# Varying a nanobody against a Pseudomonas RelE/ParE toxin

The target is a type II toxin-antitoxin system RelE/ParE family toxin from Pseudomonas: MRTIALTEKARSDLLSIHEYYVANAGPKVAAGIILHLLEKLDPLTIFSSMGRPALRPGVRELVFVRYPFLALYRINDQEIQVIRIRHQRNA

The starting nanobody, numbered sequentially along its chain: DVQLVESGGGVVQPGGSLRLSCVASGYSFLSMPMGWYRQAPGKEREKVAHIIPVVFTDYADSAKGRFTISRDESKNTVYLQMNSLRPEDTAAYYCRADSRRRKRTYWGQGTLVTVSS

Co-folded model of the target and the binder:
Amino acid sequence: MRTIALTEKARSDLLSIHEYYVANAGPKVAAGIILHLLEKLDPLTIFSSMGRPALRPGVRELVFVRYPFLALYRINDQEIQVIRIRHQRNA
Amino acid sequence: DVQLVESGGGVVQPGGSLRLSCVASGYSFLSMPMGWYRQAPGKEREKVAHIIPVVFTDYADSAKGRFTISRDESKNTVYLQMNSLRPEDTAAYYCRADSRRRKRTYWGQGTLVTVSS
């Protein structure tokens, strides 16, 4: 089982999402949304390939169902590294 | 099951510093709110610091400006950096974690901090 970590960019992305939801739904709801997104990342420690290949080689993406975001991540020997949390792109 | 193991307690002089560590064993705790509590002899256990991942830290008034809670998700570890320690900080310090998925609260066994001249 690998550990999971967030890059500084991924943390900044989550903080921006949090600020948006504080303004639009209040701080309690906003914190719950961030915790929900993080909960959906936890299974990557066991099922590292459950996302899909991203455009950049060596990067995968996990698409969140309830909110319009995706996570970009890499799989290393010891670690799942979450690189970004972005708003879903239009195909 | 989830287990929490605290370390880093000890005896220090007033004005000294200690860093407490809490290592969580088991699954990743990326999403898990965590905190530090303390209990002095004959007193109730009280919150010292609490961290909700990414978005929020909170401190008891007695800890503000002196203590800093932080996380290292890659090590499943939460830290409490304690500076400018005072005799009234003497207590057993306990790590707490809250699992939203399991709807459970977990406690460590504690680490003793003694501040005396």
């Amino acid at each position: 089982m690998r550990t999971i970590a967030l890059t500084e960019k991924a943390r900044s992305d989550l903080l921006s999402i949090h600020e948006y939801y504080v303004a639009n739904a209040g701080p309690k709801v906003a914190a719950g949304i961030i915790l929900h997104l993080l909960e959906k990342l936890d299974p990557l420690t066991i099922f590292s390939s459950m996302g899909r290949p991203a455009l950049r080689p060596g990067v995968r993406e996990l698409v969140f169902v309830r909110y319009p975001f995706l996570a970009l991540y890499r799989i290393n020997d010891q670690e799942i590294q979450v690189i970004r949390i972005r708003h879903q792109r239009n195909a | 099951d989830v287990q929490l193991v605290e370390s880093g307690g000890g005896v220090v002089q007033p004005g000294g510093s200690l860093r407490l560590s809490c290592v969580a064993s088991g699954y990743s705790f990326l999403s898990m709110p965590m905190g530090w509590y303390r209990q002095a002899p004959g007193k109730e256990r009280e919150k010292v610091a609490h961290i909700i991942p990414v978005v929020f830290t909170d401190y008891a008034d007695s800890a503000k400006g002196r203590f800093t809670i932080s996380r290292d998700e890659s090590k499943n570890t939460v830290y409490l950096q304690m500076n400018s320690l005072r005799p009234e900080d003497t207590a057993a310090y306990y790590c707490r974690a809250d699992s939203r998925r399991r709807k459970r609260t977990y406690w460590g066994q504690g680490t003793l901090v003694t501040v005396s001249s």

All structures and binding outcomes here were computed by a model rather than measured.

## CDR1 and CDR3

The first step changed the binder's leucine 30 to tyrosine and serine 31 to isoleucine, both in CDR1. Leu30 had nestled among the target's Ile4, Leu6, Leu38 and Leu41, while Ser31 lay against Leu38 and Glu39 and hydrogen-bonded to Asp42. When both changes were introduced, the predicted complex was weaker, and the starting design remained the incumbent, the best design so far. The model could not place the variant reliably. Added bulk or the loss of serine's hydroxyl might have been responsible, but the pair did not separate these effects.

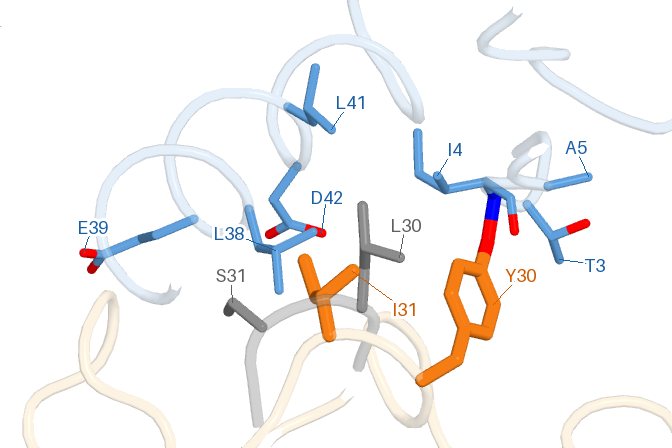
Leucine 30 to tyrosine and serine 31 to isoleucine near the target's Ile4, Leu38, Glu39, Leu41 and Asp42, with old side chains gray, new ones orange and target residues blue. The close-ups each come from a single predicted structure, whose polar contacts are dashed; the description keeps to bonds found in a majority of the models.

The second step changed arginine 101 to alanine in CDR3, where the arginine only grazed the target's Glu39. Computed scoring placed the variant level with the incumbent, and it was not kept. Alanine also grazed Glu39, so the long, positive side chain had apparently contributed little.

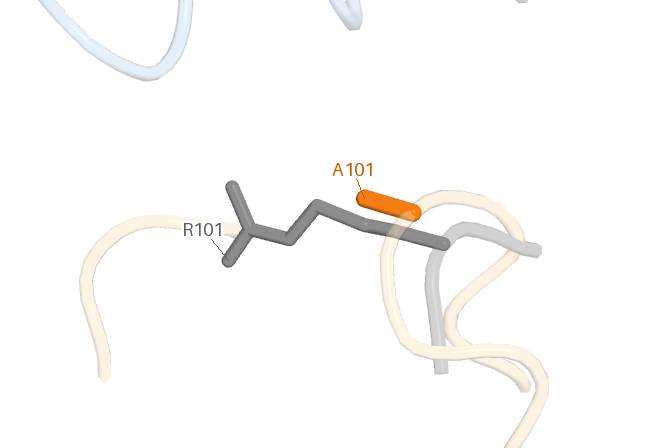
Arginine 101 to alanine, with no target residue close enough to be drawn.

The third step changed leucine 30 to tyrosine alone, replacing the side chain that met the target's Ile4, Leu6, Leu38 and Leu41. With this change, predicted binding came out weaker than for the incumbent, which stayed. Again no dependable bound arrangement emerged. Tyrosine was therefore enough to do harm without the change at position 31, perhaps because its rigid ring and polar tip suited this aliphatic patch poorly.

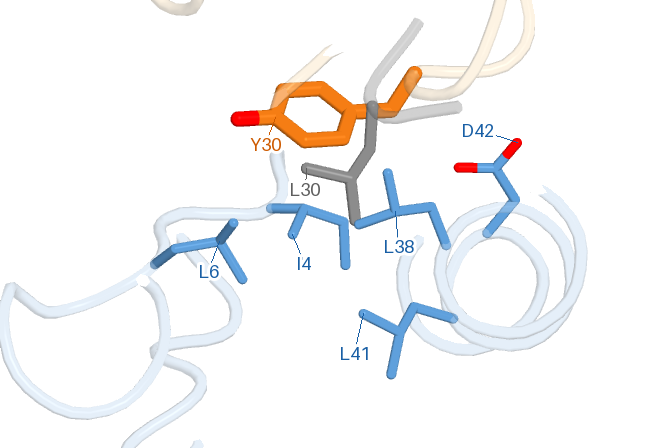
Leucine 30 to tyrosine beside the target's Ile4, Leu6, Leu38, Leu41 and Asp42.

The fourth step changed lysine 103 to glutamate, reversing the charge of a CDR3 residue that had no lasting contact with the target. No effect on affinity was expected from the model, and the lysine was retained. Glutamate also stayed clear of the target, which probably explains why the sign of the charge mattered so little.

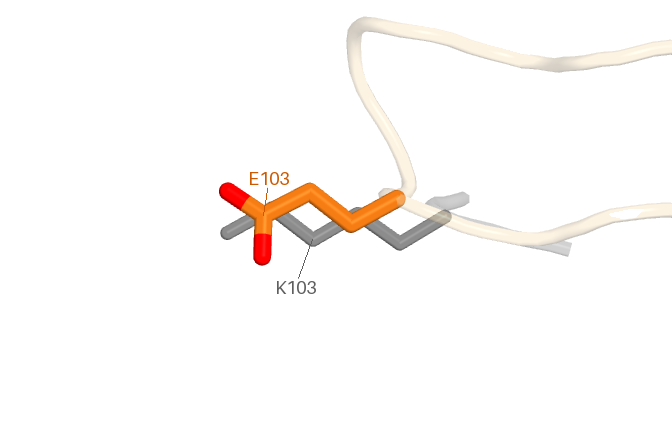
Lysine 103 to glutamate, with no target residue near enough to show.

## CDR2 and CDR1 residue 28

The fifth step changed serine 28 to lysine in CDR1 and valine 55 to proline in CDR2. Ser28 had hydrogen-bonded to the target's Asp42, and Val55 had rested on His18 and Ile34. When these entered the incumbent, predicted binding declined, and both were dropped. The variant's placement was too uncertain to assign contacts. Lysine is much longer than serine, and proline restricts the backbone, so either could have disturbed its loop.

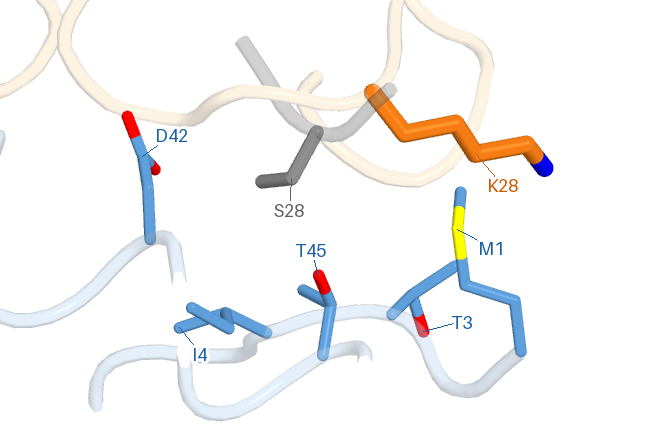
Serine 28 to lysine near the target's Met1, Thr3, Ile4, Asp42 and Thr45.

The sixth step changed phenylalanine 56 to serine, at a CDR2 position that did not consistently touch the target. This change was expected to raise affinity greatly, and the variant became the incumbent. Ser56 made no regular contact either, but contacts appeared elsewhere. The binder's Val54 reached the target's Ile34, the backbone of Leu30 hydrogen-bonded to Asp42, and framework residue Glu73 settled against Ala5. Removing the bulky ring may have let CDR2, and the whole binder with it, seat more closely, although contacts at position 56 itself offered no explanation.

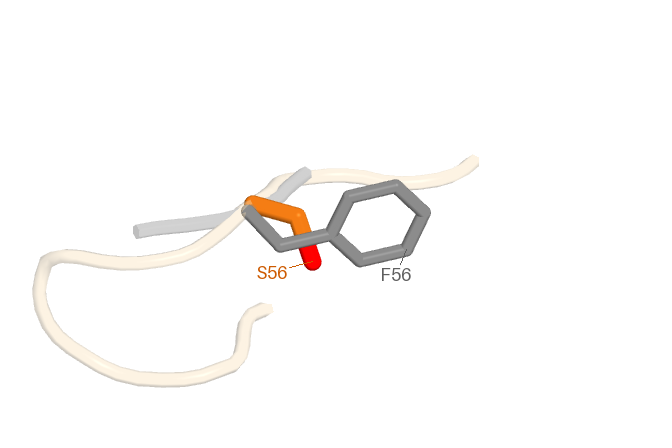
Phenylalanine 56 to serine, with no target residue within drawing range.

The seventh step changed serine 28 to threonine and arginine 101 to alanine. In the new incumbent, Ser28 only brushed the target's Asp42, and Arg101 only brushed Glu39. With both introduced, the modelled complex was tighter, and the pair was carried forward alongside Ser56. Thr28 leaned on Asp42, while Ala101 had no persistent contact. Elsewhere, the binder's Pro33 met the target's Leu35, Glu73 hydrogen-bonded to the backbone of Leu6, and Ser74 hydrogen-bonded to Glu79. The earlier neutral result for Ala101 hinted that threonine mattered more, but that test preceded Ser56, so the credit stayed with the pair.

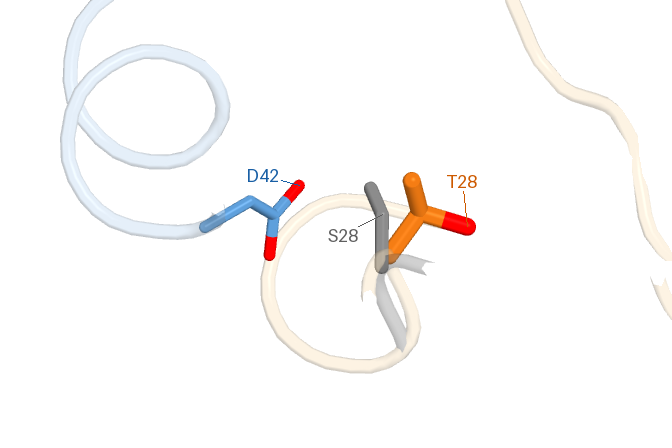
Serine 28 to threonine next to the target's Asp42.

## CDR1 residue 31 and CDR3 residue 103

The eighth step changed serine 31 to histidine. The serine had sat against the target's Leu38 and Glu39 while hydrogen-bonding to Asp42. Computed scoring put the variant far below the incumbent, and it was discarded. Histidine kept the contacts with Leu38 and Glu39 but not the hydrogen bond. The binder's Tyr27 also lost the target's Ile46, and Glu73 lost Ala5 and the Leu6 backbone. The ring probably could not bond from where the small hydroxyl had, and its bulk may have shifted the binder.

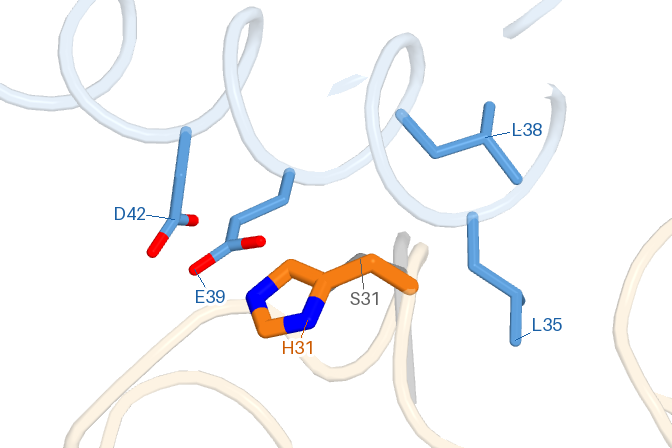
Serine 31 to histidine beside the target's Leu35, Leu38, Glu39 and Asp42.

The ninth step changed lysine 103 to glycine, removing a CDR3 side chain that still lay away from the target. Predicted binding came out about equal to the incumbent's, so lysine stayed. Glycine likewise formed no stable contact. Having tolerated both charge reversal and side-chain removal, this position seemed to have little role in recognition.

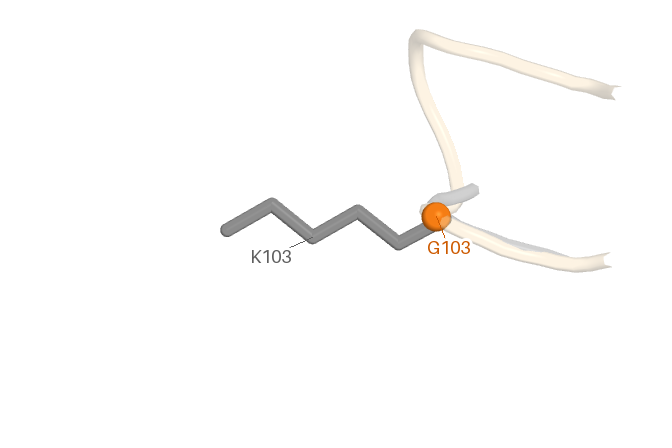
Lysine 103 to glycine, with no target residue close enough to appear.

The tenth step changed serine 31 to asparagine, offering another polar group in place of the one that bonded to the target's Asp42 beside Leu38 and Glu39. The predicted effect on affinity was strongly detrimental, and serine was kept. Asn31 still touched Leu38 and Glu39 but missed Asp42. The binder's Pro53 gained the target's Leu35, and Ser74 traded its bond to Glu79 for a backbone hydrogen bond with Thr3, while Glu73 lost Ala5 and the Leu6 backbone. Asparagine can donate hydrogen bonds just as serine can, so the likely problem was size and geometry.

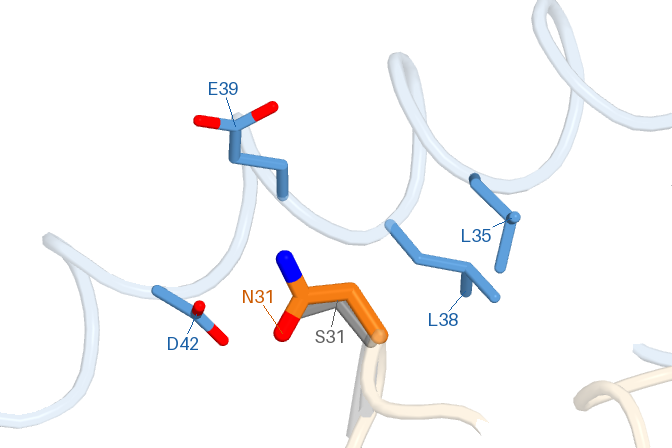
Serine 31 to asparagine beside the target's Leu35, Leu38, Glu39 and Asp42.

## Along the CDR1 loop

The eleventh step changed threonine 28 to glycine, deleting the side chain that leaned on the target's Asp42. When this was introduced into the incumbent, predicted binding improved, and Gly28 was carried forward with Ser56 and Ala101. Glycine made only a glancing contact with Asp42, so the contacts did not account for the gain. Its backbone freedom may have eased the loop's shape. The result also suggested that threonine's contact with Asp42 had been dispensable.

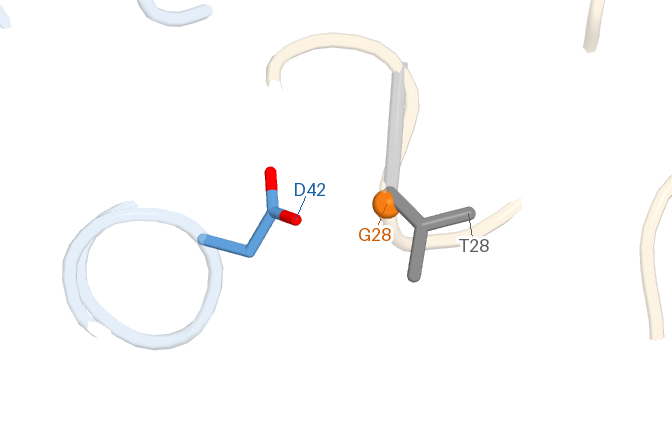
Threonine 28 to glycine next to the target's Asp42.

The twelfth step changed proline 33 to glycine, where the proline ring had rested against the target's Leu35. This change was expected to lower affinity, and it was not adopted. Gly33 no longer held on to the target, although the binder's Ser31 gained a backbone hydrogen bond with Asp42 and Pro53 reached Leu38. Proline probably supplied both a nonpolar surface for Leu35 and useful stiffness, neither of which glycine offers.

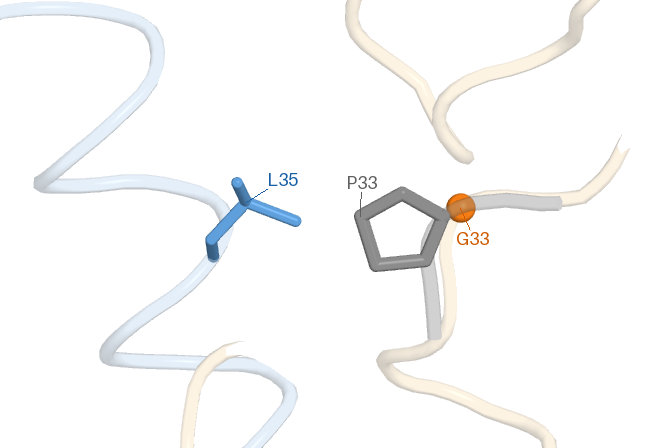
Proline 33 to glycine near the target's Leu35.

The thirteenth step changed leucine 30 to arginine. Leucine had filled the space between the target's Ile4, Leu6, Leu38 and Leu41, with its backbone bonded to Asp42. With arginine there, the predicted complex was much weaker, and the incumbent stood. Arg30 held only Ile4, lying against it and hydrogen-bonding to its backbone. The binder's Tyr27 lost the target's Pro43, and Glu73 lost Ala5 and the Leu6 backbone. Burying a charge among hydrocarbon side chains is costly, and the new bond apparently could not repay the lost packing.

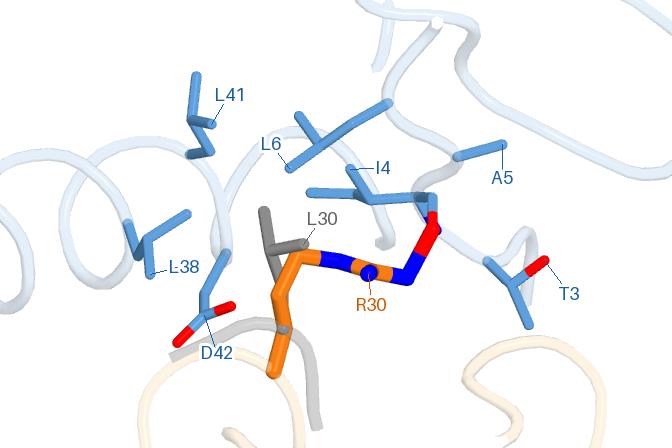
Leucine 30 to arginine among the target's Ile4, Leu6, Leu38, Leu41 and Asp42.

The fourteenth step changed glycine 26 to leucine and leucine 30 to glycine. Gly26 had just skimmed the target's Met1, while Leu30 occupied the patch formed by Ile4, Leu6, Leu38 and Leu41. Computed scoring placed the pair far below the incumbent, and neither was kept. Leu26 still only skimmed Met1, and Gly30 had only faint contact with Leu38 and Asp42. The binder's Glu73 and Ser74 also lost their hydrogen bonds to the target's Leu6 and Glu79, along with the Ala5 contact. Emptying the hydrophobic patch was the likelier cause, though a cost from Leu26 could not be excluded.

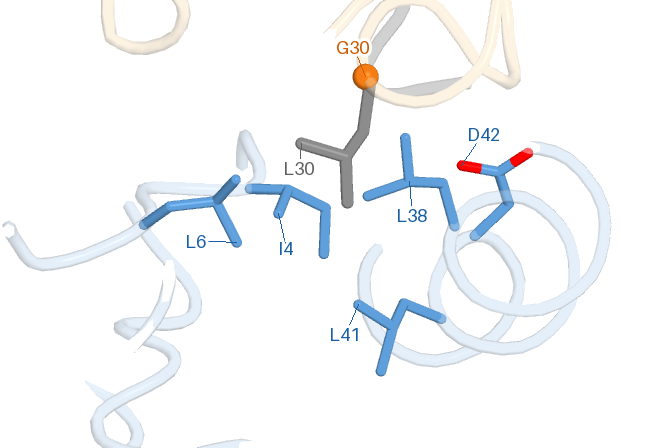
Leucine 30 to glycine beside the target's Ile4, Leu6, Leu38, Leu41 and Asp42.

The fifteenth step changed phenylalanine 29 to histidine, at a residue that scarcely met the target's Asp42. Predicted binding came out much weaker than for the incumbent, so phenylalanine stayed. His29 was just as marginal a contact. The binder's Ser31 gained a backbone hydrogen bond with Asp42, and Ser74 lost its bond to Glu79, which hardly explained so large a drop. In antibody domains, a hydrophobic residue here often points inward and supports CDR1, so a more polar ring may have unsettled the loop.

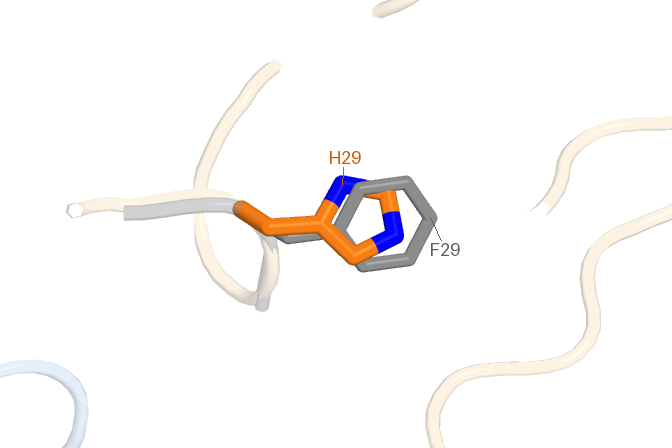
Phenylalanine 29 to histidine, with no target residue near enough to be drawn.

## CDR2 residue 55 and CDR1 residue 31

The sixteenth step changed valine 55 to glycine. The valine had been lodged against the target's His18, Ala31 and Ile34. The modelled effect on affinity was severely detrimental, and the change was rejected. Gly55 merely grazed the target's Leu15. The binder's Pro53 gained Leu38, but Ile52 lost Leu35, Val54 lost Ile34 and Glu73 lost Ala5. Valine's branched side chain seemed both to cover nonpolar surface and to hold its CDR2 neighbours in place.

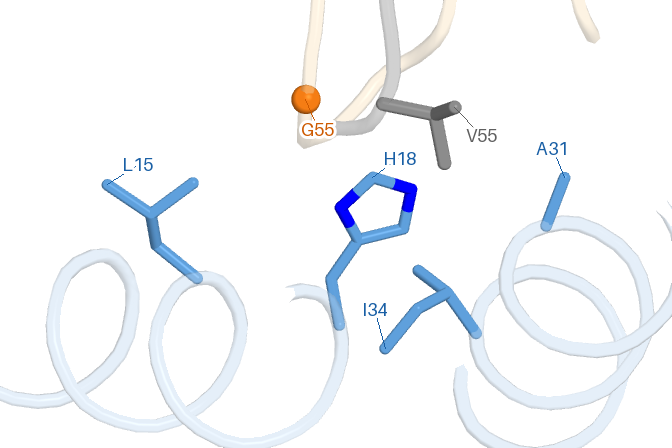
Valine 55 to glycine near the target's Leu15, His18, Ala31 and Ile34.

The seventeenth step changed serine 31 to alanine and valine 55 to threonine. Ser31 had bonded to the target's Asp42 beside Leu38 and Glu39, and Val55 had touched His18, Ala31 and Ile34. When the pair entered the incumbent, predicted binding declined, and the incumbent was retained. Both new residues kept their packing partners, but the binder's Ala31 could bond to Asp42 only through its backbone. The binder's Glu73 lost Ala5 and the Leu6 backbone, and Ser74 swapped its Glu79 bond for a backbone hydrogen bond with Thr3. Removing a hydroxyl beside an acid, or adding one on a largely nonpolar surface, could each have been costly.

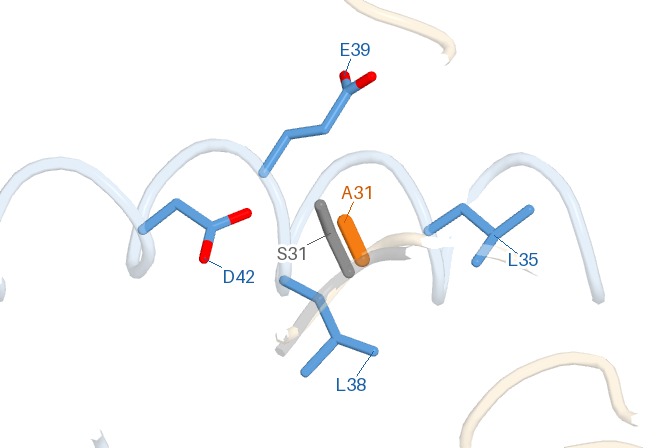
Serine 31 to alanine beside the target's Leu35, Leu38, Glu39 and Asp42.

## The whole interface

The best design overall came from the eleventh step. Relative to the start, it changed serine 28 to glycine, phenylalanine 56 to serine and arginine 101 to alanine. It was predicted to bind far better than the starting nanobody, and its interface was modelled with confidence.

Its sequence was: DVQLVESGGGVVQPGGSLRLSCVASGYGFLSMPMGWYRQAPGKEREKVAHIIPVVSTDYADSAKGRFTISRDESKNTVYLQMNSLRPEDTAAYYCRADSRARKRTYWGQGTLVTVSS

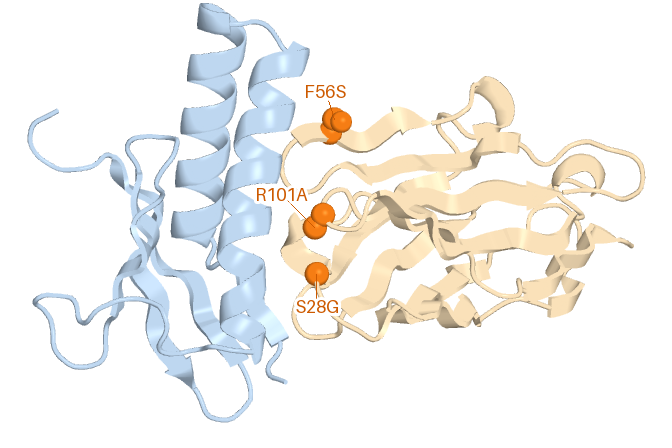
The whole final complex, with the target pale blue, the binder pale orange and the side chains that differ from the start as orange spheres.

The predictions favored a binder that covered the target's nonpolar surface with compact hydrophobic side chains. In CDR1, that meant Leu30 against the target's Ile4, Leu6, Leu38 and Leu41, and Pro33 against Leu35. In CDR2, it meant Val55 against the target's His18, Ala31 and Ile34. Beside these, the binder's Ser31 supplied a small hydroxyl for the target's Asp42.

Other binder residues shared the interface but were never varied. Tyr27 lay against the target's Asp42, Pro43 and Ile46, Ile52 against Leu35, and Val54 against Leu14, Leu15 and Ile34. Arg100 formed a salt bridge with the target's Glu39. In the framework, Glu73 formed one with Arg11 and also held Ala5 and Leu6, while Ser74 bonded to Glu79.

Around that core, the predictions favored glycine at binder position 28, serine over phenylalanine at 56 and keeping Phe29, although none was a substantial contact. They were largely indifferent to the changes tried alone at 101 and 103. They argued against tyrosine or arginine at 30, side chains larger than serine at 31, and stripping the hydrophobic contacts at 30, 33 or 55 down to glycine.